# Side-chain swaps in an antibody against a DUF4254 protein

The target is a DUF4254 domain-containing protein from an unclassified Actinomadura. Its site combines a helical surface of hydrophobic and charged side chains with an acidic loop, and the binder is an antibody Fv. Nothing here is measured: all structures and effects on binding are computed.

Target: MGNPPTTGLTAETRELLTLIRDALDLPYAATPDGHERRKLLRNDNATRVVATLERVLEDETDLAIEVRVLRTILATDPVDYVTKDGEAGR

Starting Fv: VH: EVQLQQSGPELVKPGASVKISCKASGYIATIRRLNWVKQSPEKSLEWIGEMHIRTGYVTYNQNFKAKATLTVDQSSSTAYMQLKSLTSEDSAVYYCARMKRKKKGIRGTAMDVWGTGTTVTVSS VL: DIQMTQSPASLSASVGATVTITCRTSENIKNYLAWYQQRQGKSPQLLVYAASNLADGVPSRFSGSGSGTQYSLKINSLQSEDVARYYCQHSVLYPYTFGGGTQLEIK

Folding the sequences together gives this model.
């Protein structure tokens, strides 16, 4: 059984942090070509995350909007690869 | 006050490329977010993309991703937009514009400083 | 993409009149809406940001209002220097999009 969310995190904050973690902590690739694709995707995602964080750190940010913006950005120009579990990577 | 001075008009042939400059009157890093906008001869406005100056990251309008490349040279306080494979559809006035920094208590922002505009005419 | 429907496309009114330009959006943009004025041969200038906040130096006869999917720019006591093309624009999500514009003339 997992622990409940930590005190002080709003639902929007937890959603944003989860999205960032998932964008950076990509599953390992099954093949050398997949490994190269994973590296490219992680690099692209890192720059997208930095841009989002700069916007979020401005005063009076609507985190629900910023989560939606980041989801949209991360879905742009997808890079697919096969993971070691045989599933498609994002 | 920040001013954005753009390069002068361009008359170019189809298939060529053009590079438009946008020089900030101070440290370009203080701009933070710089947008580019196309205004057609029919006066419609289209957002081309936004550069986050500190990181160099660009979010492109998908319609312009194959057409435009946004860059910045911090040492000269100048941002650039290169347009490639020009056609008559690219004839327009192009603007750079700073995104206003958000204010406390106010959600939402806008382009508060606009460049002088660069007319690109692609001859048939 | 969020579509911005601006009306009217053109507008003619007398000096001293009150005019209203509207902007409808295809989804809720949560007041992430700006209004710009562009005089003939000039760059656009910001009038209103965040739906209702006047930009610095903008006369108080201009005002913005609205929420959700419908927004308005109102010009009280219309003056001859208000002849321009007006645009709404949202900045809630990428890509940012503009309304088609409203040409304001003095009759």
């Amino acid at each position: 059984m997992g622990n409940p969310p930590t005190t002080g995190l709003t639902a929007e904050t937890r959603e944003l942090l989860t999205l960032i973690r998932d964008a950076l902590d990509l599953p390992y690739a099954a093949t050398p070509d997949g490994h190269e694709r994973r590296k490219l995707l992680r690099n692209d995602n890192a720059t997208r995350v930095v841009a989002t964080l700069e916007r979020v750190l401005e005063d009076e940010t609507d985190l629900a909007i910023e989560v939606r913006v980041l989801r949209t950005i991360l879905a742009t120009d997808p890079v697919d690869y096969v993971t070691k579990d045989g599933e498609a990577g994002r | 006050e920040v001013q954005l001075q753009q390069s002068g008009p361009e008359l170019v042939k189809p298939g060529a490329s053009v590079k438009i400059s946008c020089k900030a009157s101070g440290y370009i890093a203080t701009i933070r977010r710089l947008n580019w906008v196309k205004q057609s001869p029919e006066k419609s406005l289209e957002w081309i993309g936004e550069m986050h100056i500190r990181t160099g990251y660009v979010t492109y309008n998908q319609n312009f991703k194959a057409k435009a490349t946004l860059t910045v040279d911090q040492s000269s306080s100048t941002a650039y937009m290169q347009l490639k494979s020009l056609t008559s559809e690219d004839s327009a006035v192009y603007y750079c514009a700073r995104m206003k920094r958000k204010k406390k208590g106010i959600r939402g922002t806008a382009m508060d400083v606009w460049g002088t505009g660069t007319t690109v005419t692609v001859s048939s | 993409d969020i579509q911005m429907t601006q009306s009217p496309a053109s507008l003619s009114a007398s000096v001293g009149a009150t005019v209203t330009i509207t902007c409808r959006t295809s989804e809720n943009i949560k007041n992430y809406l700006a209004w710009y004025q562009q005089r003939q041969g000039k760059s656009p200038q910001l009038l209103v940001y965040a739906a209702s906040n006047l930009a610095d130096g903008v006369p108080s006869r201009f005002s913005g209002s609205g929420s959700g999917t419908q927004y308005s720019l109102k010009i009280n006591s219309l003056q001859s220097e208000d002849v321009a093309r007006y645009y709404c624009q949202h900045s809630v999500l990428y890509p940012y999009t503009f309304g088609g514009g409203t040409q304001l003339e003095i009759k």

Numbering is sequential along each chain. At the start, heavy-chain CDR-H2 lies against target T47, R48, V50, E54 and I73, while CDR-H3 reaches the loop around target E60 and D62. The light chain meets target I65, R68, V69 and I73. Each design is built on the incumbent, the best so far, and compared with it.

## Heavy-chain T55V and Y57F

The predicted affinity conferred by T55V with Y57F exceeds that of the starting Fv. Both CDR-H2 swaps remove a hydroxyl. Valine keeps threonine's contact with target V50, while phenylalanine keeps target T47, R48 and I73 and adds A51. Less polar side chains probably suit this largely hydrophobic patch. Both swaps carry forward.

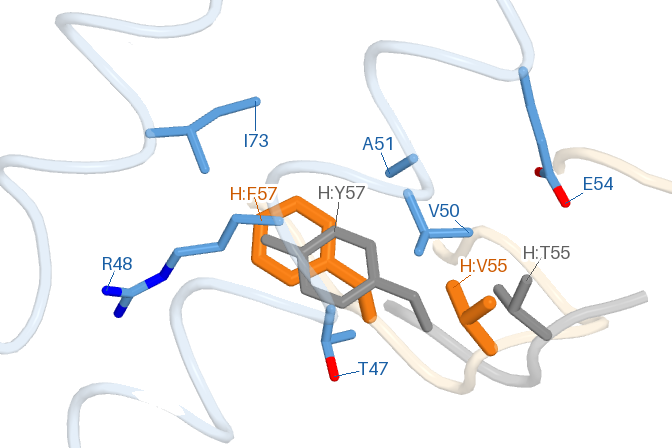
Heavy-chain T55V and Y57F near target T47, R48, V50, A51 and I73, with old side chains gray, new ones orange and target residues blue. Dashes in these pictures mark polar contacts in a single prediction; only those that persist from model to model count as bonds in the text.

## Heavy-chain V55T and G105P

The design with V55T and G105P is predicted to lose much affinity. In the incumbent, the valine rests on target V50 and the CDR-H3 glycine grazes target E60. No reliable bound arrangement emerges after the swaps. Added polarity and a constrained loop backbone might both contribute, and neither swap is kept.

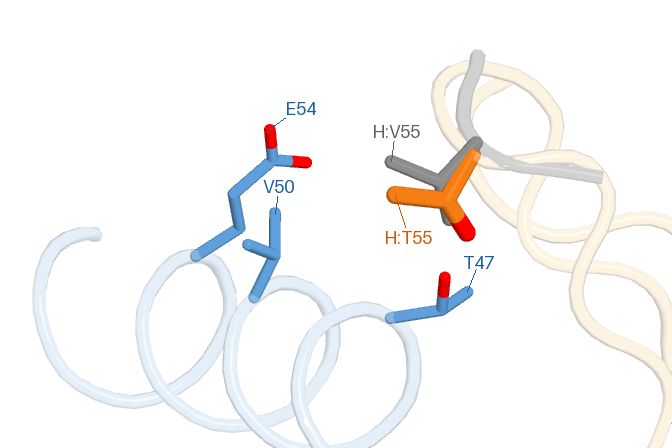
Heavy-chain V55T near target T47, V50 and E54.

## Light-chain Y32V

With Y32V, the modelled binder grips the target worse. The CDR-L1 tyrosine lies against target I65, whereas valine finds no lasting partner, probably for lack of reach. Hydrogen bonds rearrange elsewhere, and heavy-chain R33 approaches the like-charged target R55. The tyrosine stays.

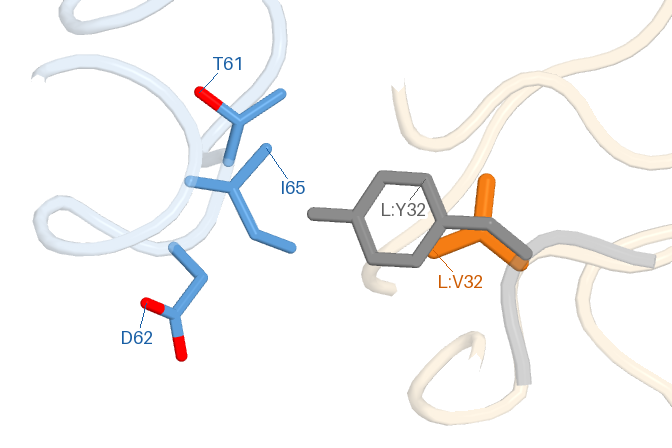
Light-chain Y32V beside target T61, D62 and I65.

## Heavy-chain V55T

The computed affinity with V55T alone trails that of the incumbent. Threonine still touches target V50, though heavy-chain H52 loses its hydrogen bond to target R55. Threonine and valine have nearly the same shape, which suggests that this spot prefers a methyl to a hydroxyl, a group that is costly to pull away from water. Valine is retained.

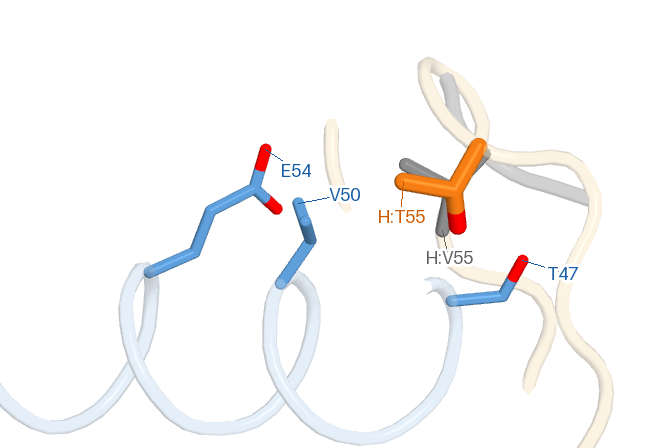
Heavy-chain V55T with target T47, V50 and E54.

## Heavy-chain R107G

R107G is predicted to preserve affinity. Glycine gives up this CDR-H3 arginine's packing against target T61 and D62 and its salt bridge to D62. Heavy-chain K104 gains contact with target E60, which may compensate. The bond from heavy-chain H52 to target R55 disappears here too, so it seems dispensable. The incumbent stands.

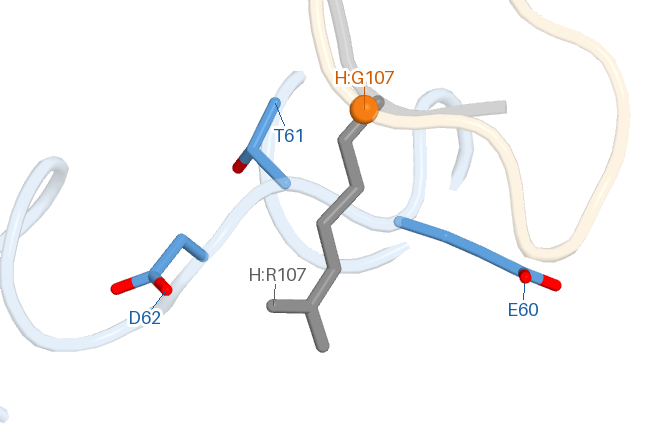
Heavy-chain R107G beside target E60, T61 and D62.

## Light-chain L93D

With L93D, the binder is expected to grip the target better. Leucine in this CDR-L3 position simply leans on target R68. Aspartate keeps that contact and adds a salt bridge to it, along with packing against target V69 and a hydrogen bond to target T72. A carboxylate plausibly wins by satisfying both a positive charge and a nearby hydroxyl. This design becomes the incumbent.

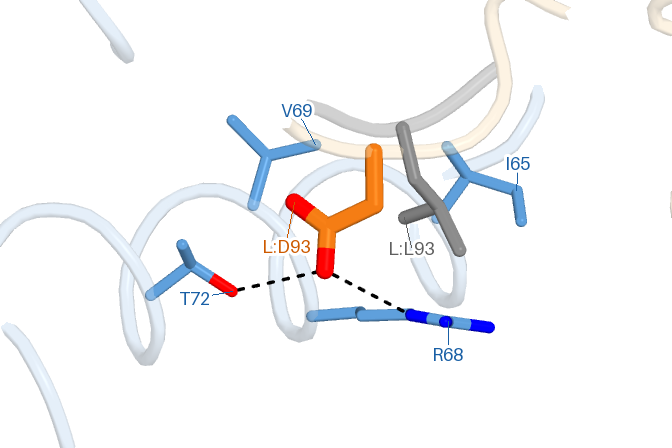
Light-chain L93D among target I65, R68, V69 and T72.

## Heavy-chain R32K

The predicted affinity with R32K roughly equals that of the incumbent. The CDR-H1 arginine forms salt bridges with target E58 and D59, while lysine holds no stable contact. Those bridges may be worth little, as is common when water competes for the charges. Arginine remains.

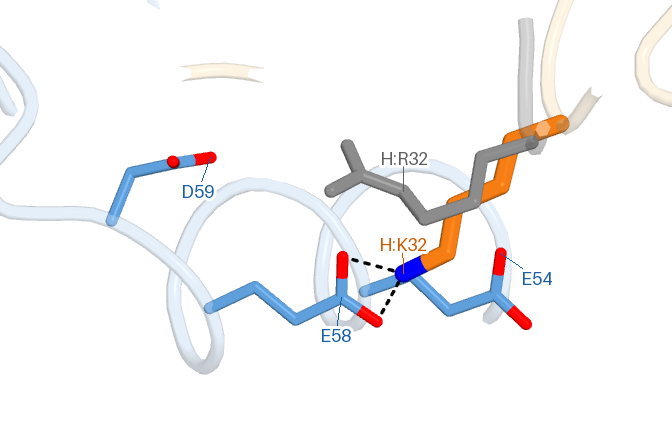
Heavy-chain R32K near target E54, E58 and D59.

## Heavy-chain R32K and F57H

Pairing R32K with F57H is computed to lower affinity sharply. Lysine only brushes target E58, and histidine keeps target T47 and R48 but loses A51 and I73. The salt bridge from heavy-chain K65 to target D77 also goes. Since R32K alone is tolerated, the smaller, more polar ring is the likelier cause. Both swaps are dropped.

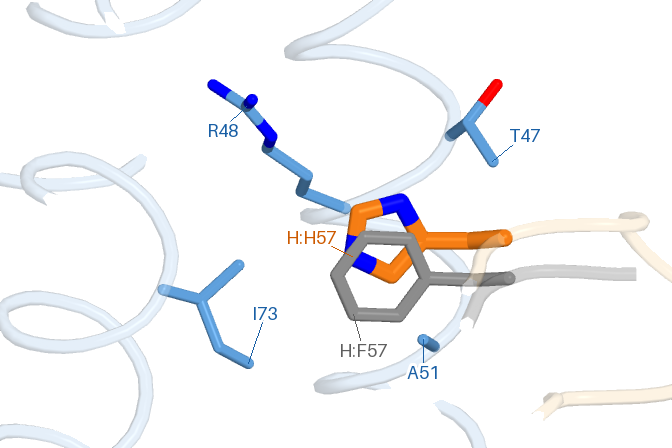
Heavy-chain F57H with target T47, R48, A51 and I73.

## Heavy-chain R107N

With R107N, the modelled grip is about the same. Asparagine trades the salt bridge to target D62 for glancing contact with target E60, T61 and D62. Like glycine earlier, it suggests that this position can do without a charge. The incumbent is unchanged.

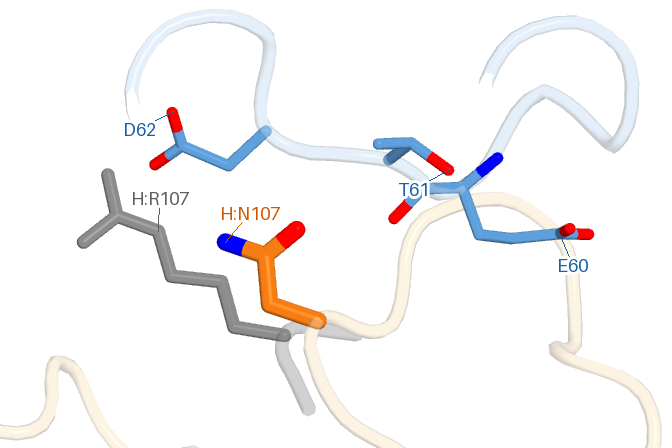
Heavy-chain R107N near target E60, T61 and D62.

## Heavy-chain R32H and G105Y

The affinity predicted for R32H with G105Y falls far below the incumbent's. Histidine rests against target E54 in place of the bridges to E58 and D59. Tyrosine settles on target E60, which heavy-chain K102 no longer touches. A bulky ring may disturb CDR-H3, but the two effects cannot be separated. Neither swap is adopted.

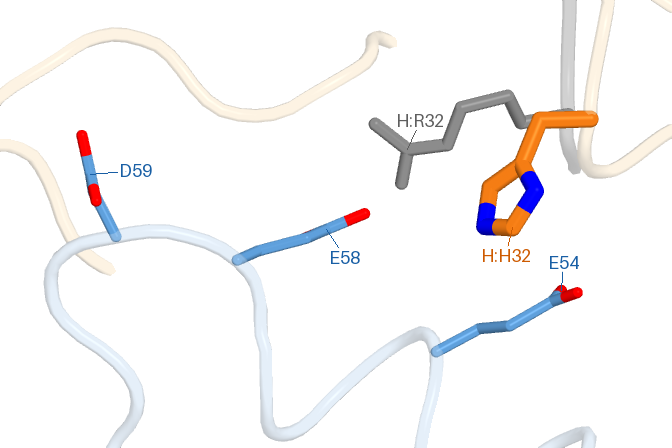
Heavy-chain R32H beside target E54, E58 and D59.

## Heavy-chain E50D and K102L, light-chain D93S

Heavy-chain E50D and K102L with light-chain D93S are predicted to weaken binding greatly. Each swap removes a salt bridge: the shorter heavy-chain D50 loses target R55, heavy-chain L102 loses target E60, and light-chain S93 loses target R68. The serine also lacks the hydrogen bond to target T72 and merely skims I65. New contacts elsewhere apparently cannot offset the combined loss of charge pairing, and the design is set aside.

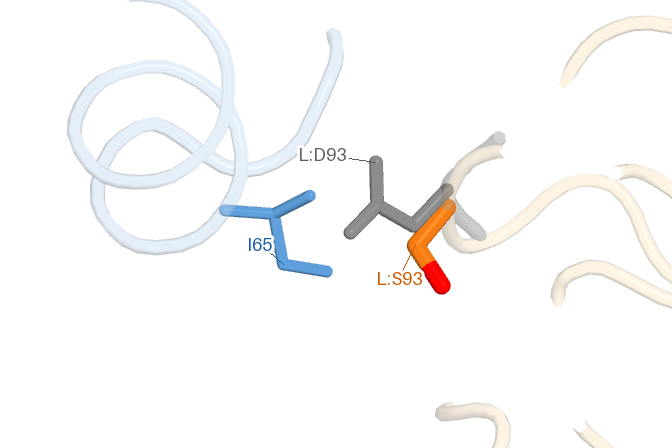
Light-chain D93S near target I65, with the old binder overlaid on the new pose.

## Heavy-chain V55T, F57Y and K102L

With V55T, F57Y and K102L, the binder is expected to grip far worse. The swaps return both hydroxyls to residues facing target V50, A51 and I73 and remove the charge that pairs with target E60. The complex is too uncertain to read new contacts from, and only V55T has a predicted cost on its own. The incumbent holds.

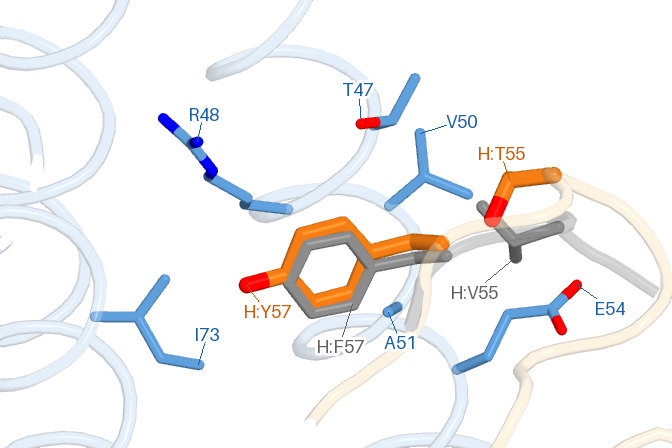
Heavy-chain F57Y and V55T near target T47, R48, V50, A51 and I73.

## Heavy-chain R101K, R107K and T109L

The computed affinity conferred by R101K, R107K and T109L exceeds the incumbent's. Within CDR-H3, K107 lies along target E60, T61 and D62 instead of forming a salt bridge to D62. Heavy-chain position 101 stays at the fringe of target D59, and position 109 has no persistent contact before or after. A closer fit to the loop may help, but the contacts do not clearly explain the gain. All three swaps carry forward.

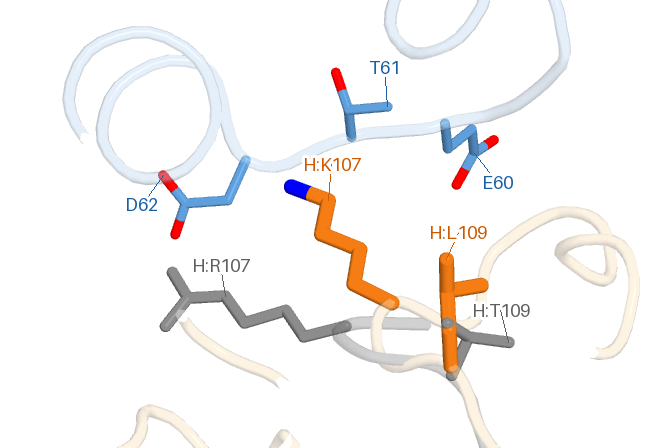
Heavy-chain R107K and T109L with target E60, T61 and D62.

## Heavy-chain I31L, V58I and G108A

The design with I31L, V58I and G108A is predicted to preserve affinity. These conservative swaps, one in each heavy-chain CDR, involve residues that engage the target in neither form. Heavy-chain K107 loses contact with target E60 at no evident cost. None is kept.

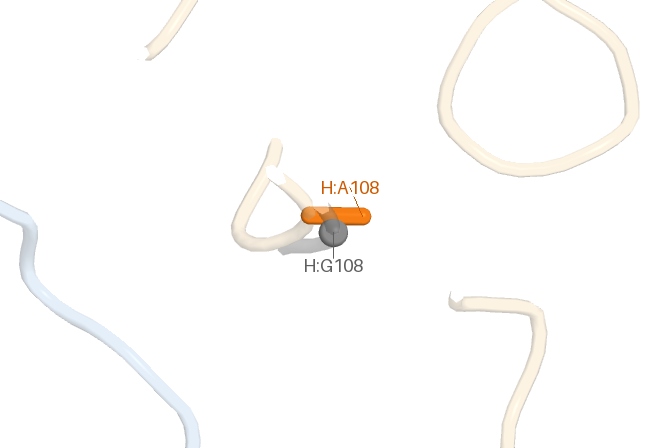
Heavy-chain G108A, with no target residue close enough to draw.

## Heavy-chain K103N

With K103N, the modelled binder holds on about as well as the incumbent. The CDR-H3 lysine has no regular target partner and asparagine only grazes target E60, so this charge seems to add little. Lysine stays.

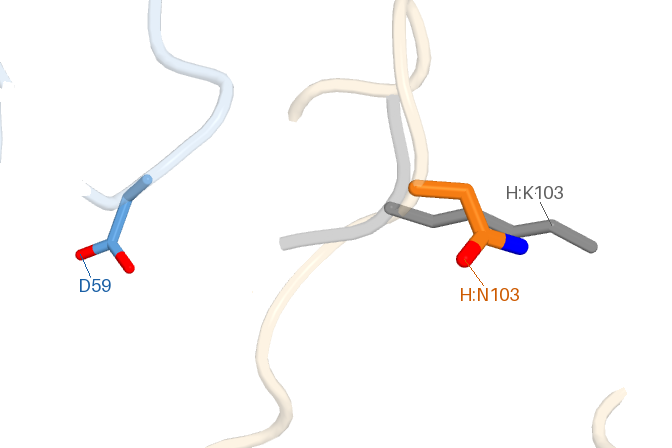
Heavy-chain K103N near target D59.

## Heavy-chain R54Y and V55Q, light-chain Y32V

The predicted affinity with heavy-chain R54Y and V55Q plus light-chain Y32V trails the incumbent's by a wide margin. Beforehand, the arginine brushes target E54, the valine covers target V50 and A51, and the tyrosine meets target I65. Afterward, the binder cannot be placed with confidence. Y32V is already unfavorable alone, and a polar glutamine on the hydrophobic patch may add to the cost. The swaps are discarded.

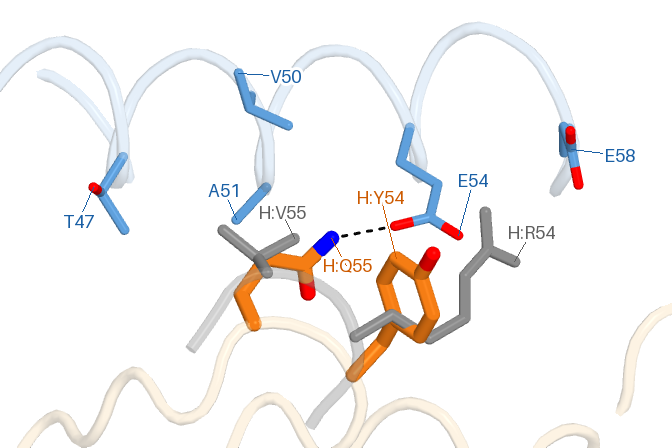
Heavy-chain V55Q and R54Y near target V50, A51, E54 and E58.

## Heavy-chain H52N and R54Y, light-chain D93L

Heavy-chain H52N and R54Y with light-chain D93L are computed to lower affinity severely. They replace the histidine on target A51, the arginine near target E54 and the aspartate bonded to target R68 and T72. No dependable structure shows the new contacts. Undoing the earlier aspartate gain probably contributes, though each swap's share is unknown. The incumbent remains.

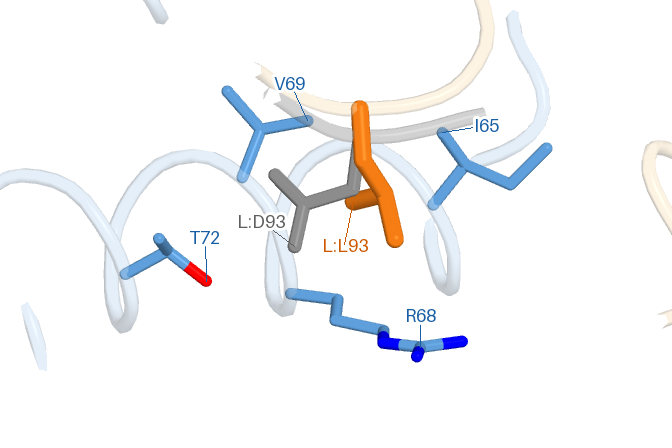
Light-chain D93L beside target I65, R68, V69 and T72.

## Heavy-chain G105N

With G105N, the expected grip is about the same. Both residues make only marginal contact with target E60, and heavy-chain K102 picks up target E58. Glycine therefore appears not to be essential here, although the swap is not carried forward.

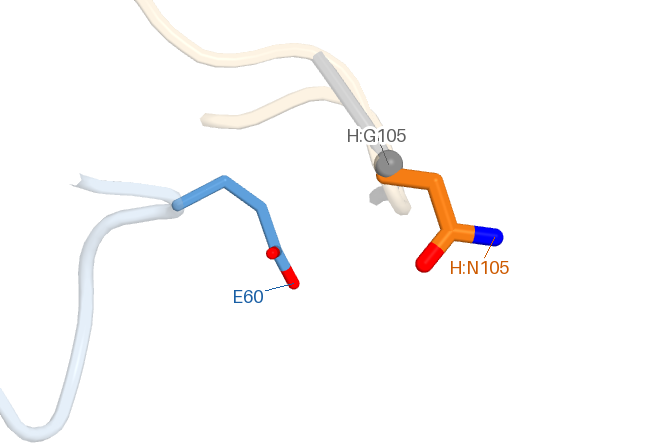
Heavy-chain G105N next to target E60.

## The resulting Fv

The best design carries heavy-chain T55V, Y57F, R101K, R107K and T109L with light-chain L93D. It is predicted to bind far better than the starting Fv, and its interface is modelled with moderate confidence.

Final Fv: VH: EVQLQQSGPELVKPGASVKISCKASGYIATIRRLNWVKQSPEKSLEWIGEMHIRVGFVTYNQNFKAKATLTVDQSSSTAYMQLKSLTSEDSAVYYCARMKKKKKGIKGLAMDVWGTGTTVTVSS VL: DIQMTQSPASLSASVGATVTITCRTSENIKNYLAWYQQRQGKSPQLLVYAASNLADGVPSRFSGSGSGTQYSLKINSLQSEDVARYYCQHSVDYPYTFGGGTQLEIK

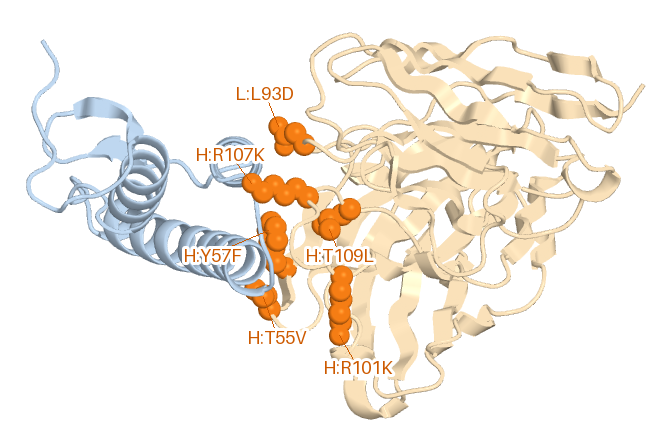
The whole final complex, with the target pale blue, the binder pale orange and side chains that differ from the start as orange spheres.

## What this target wants

On the helices, the predictions favor nonpolar CDR-H2 side chains: valine at heavy-chain 55 over target V50 and A51, and phenylalanine at heavy-chain 57 reaching target A51 and I73. They also favor aspartate at light-chain 93, paired with target R68 and T72, and a side chain with tyrosine's reach at light-chain 32 against target I65.

At the acidic loop, the predictions favor lysines at heavy-chain 101 and 107 with leucine at 109, though only as a set. Individual salt bridges from heavy-chain 32 and 107 appear expendable. Heavy-chain K102 and R54 are prudent to keep, since every design replacing either fares far worse in the modelling, although always alongside other swaps. The same caution applies to proline or tyrosine at heavy-chain 105.

The clearest things to avoid, by these predictions, are polar side chains at heavy-chain 55 and 57, a short one at light-chain 32, and loss of the carboxylate at light-chain 93.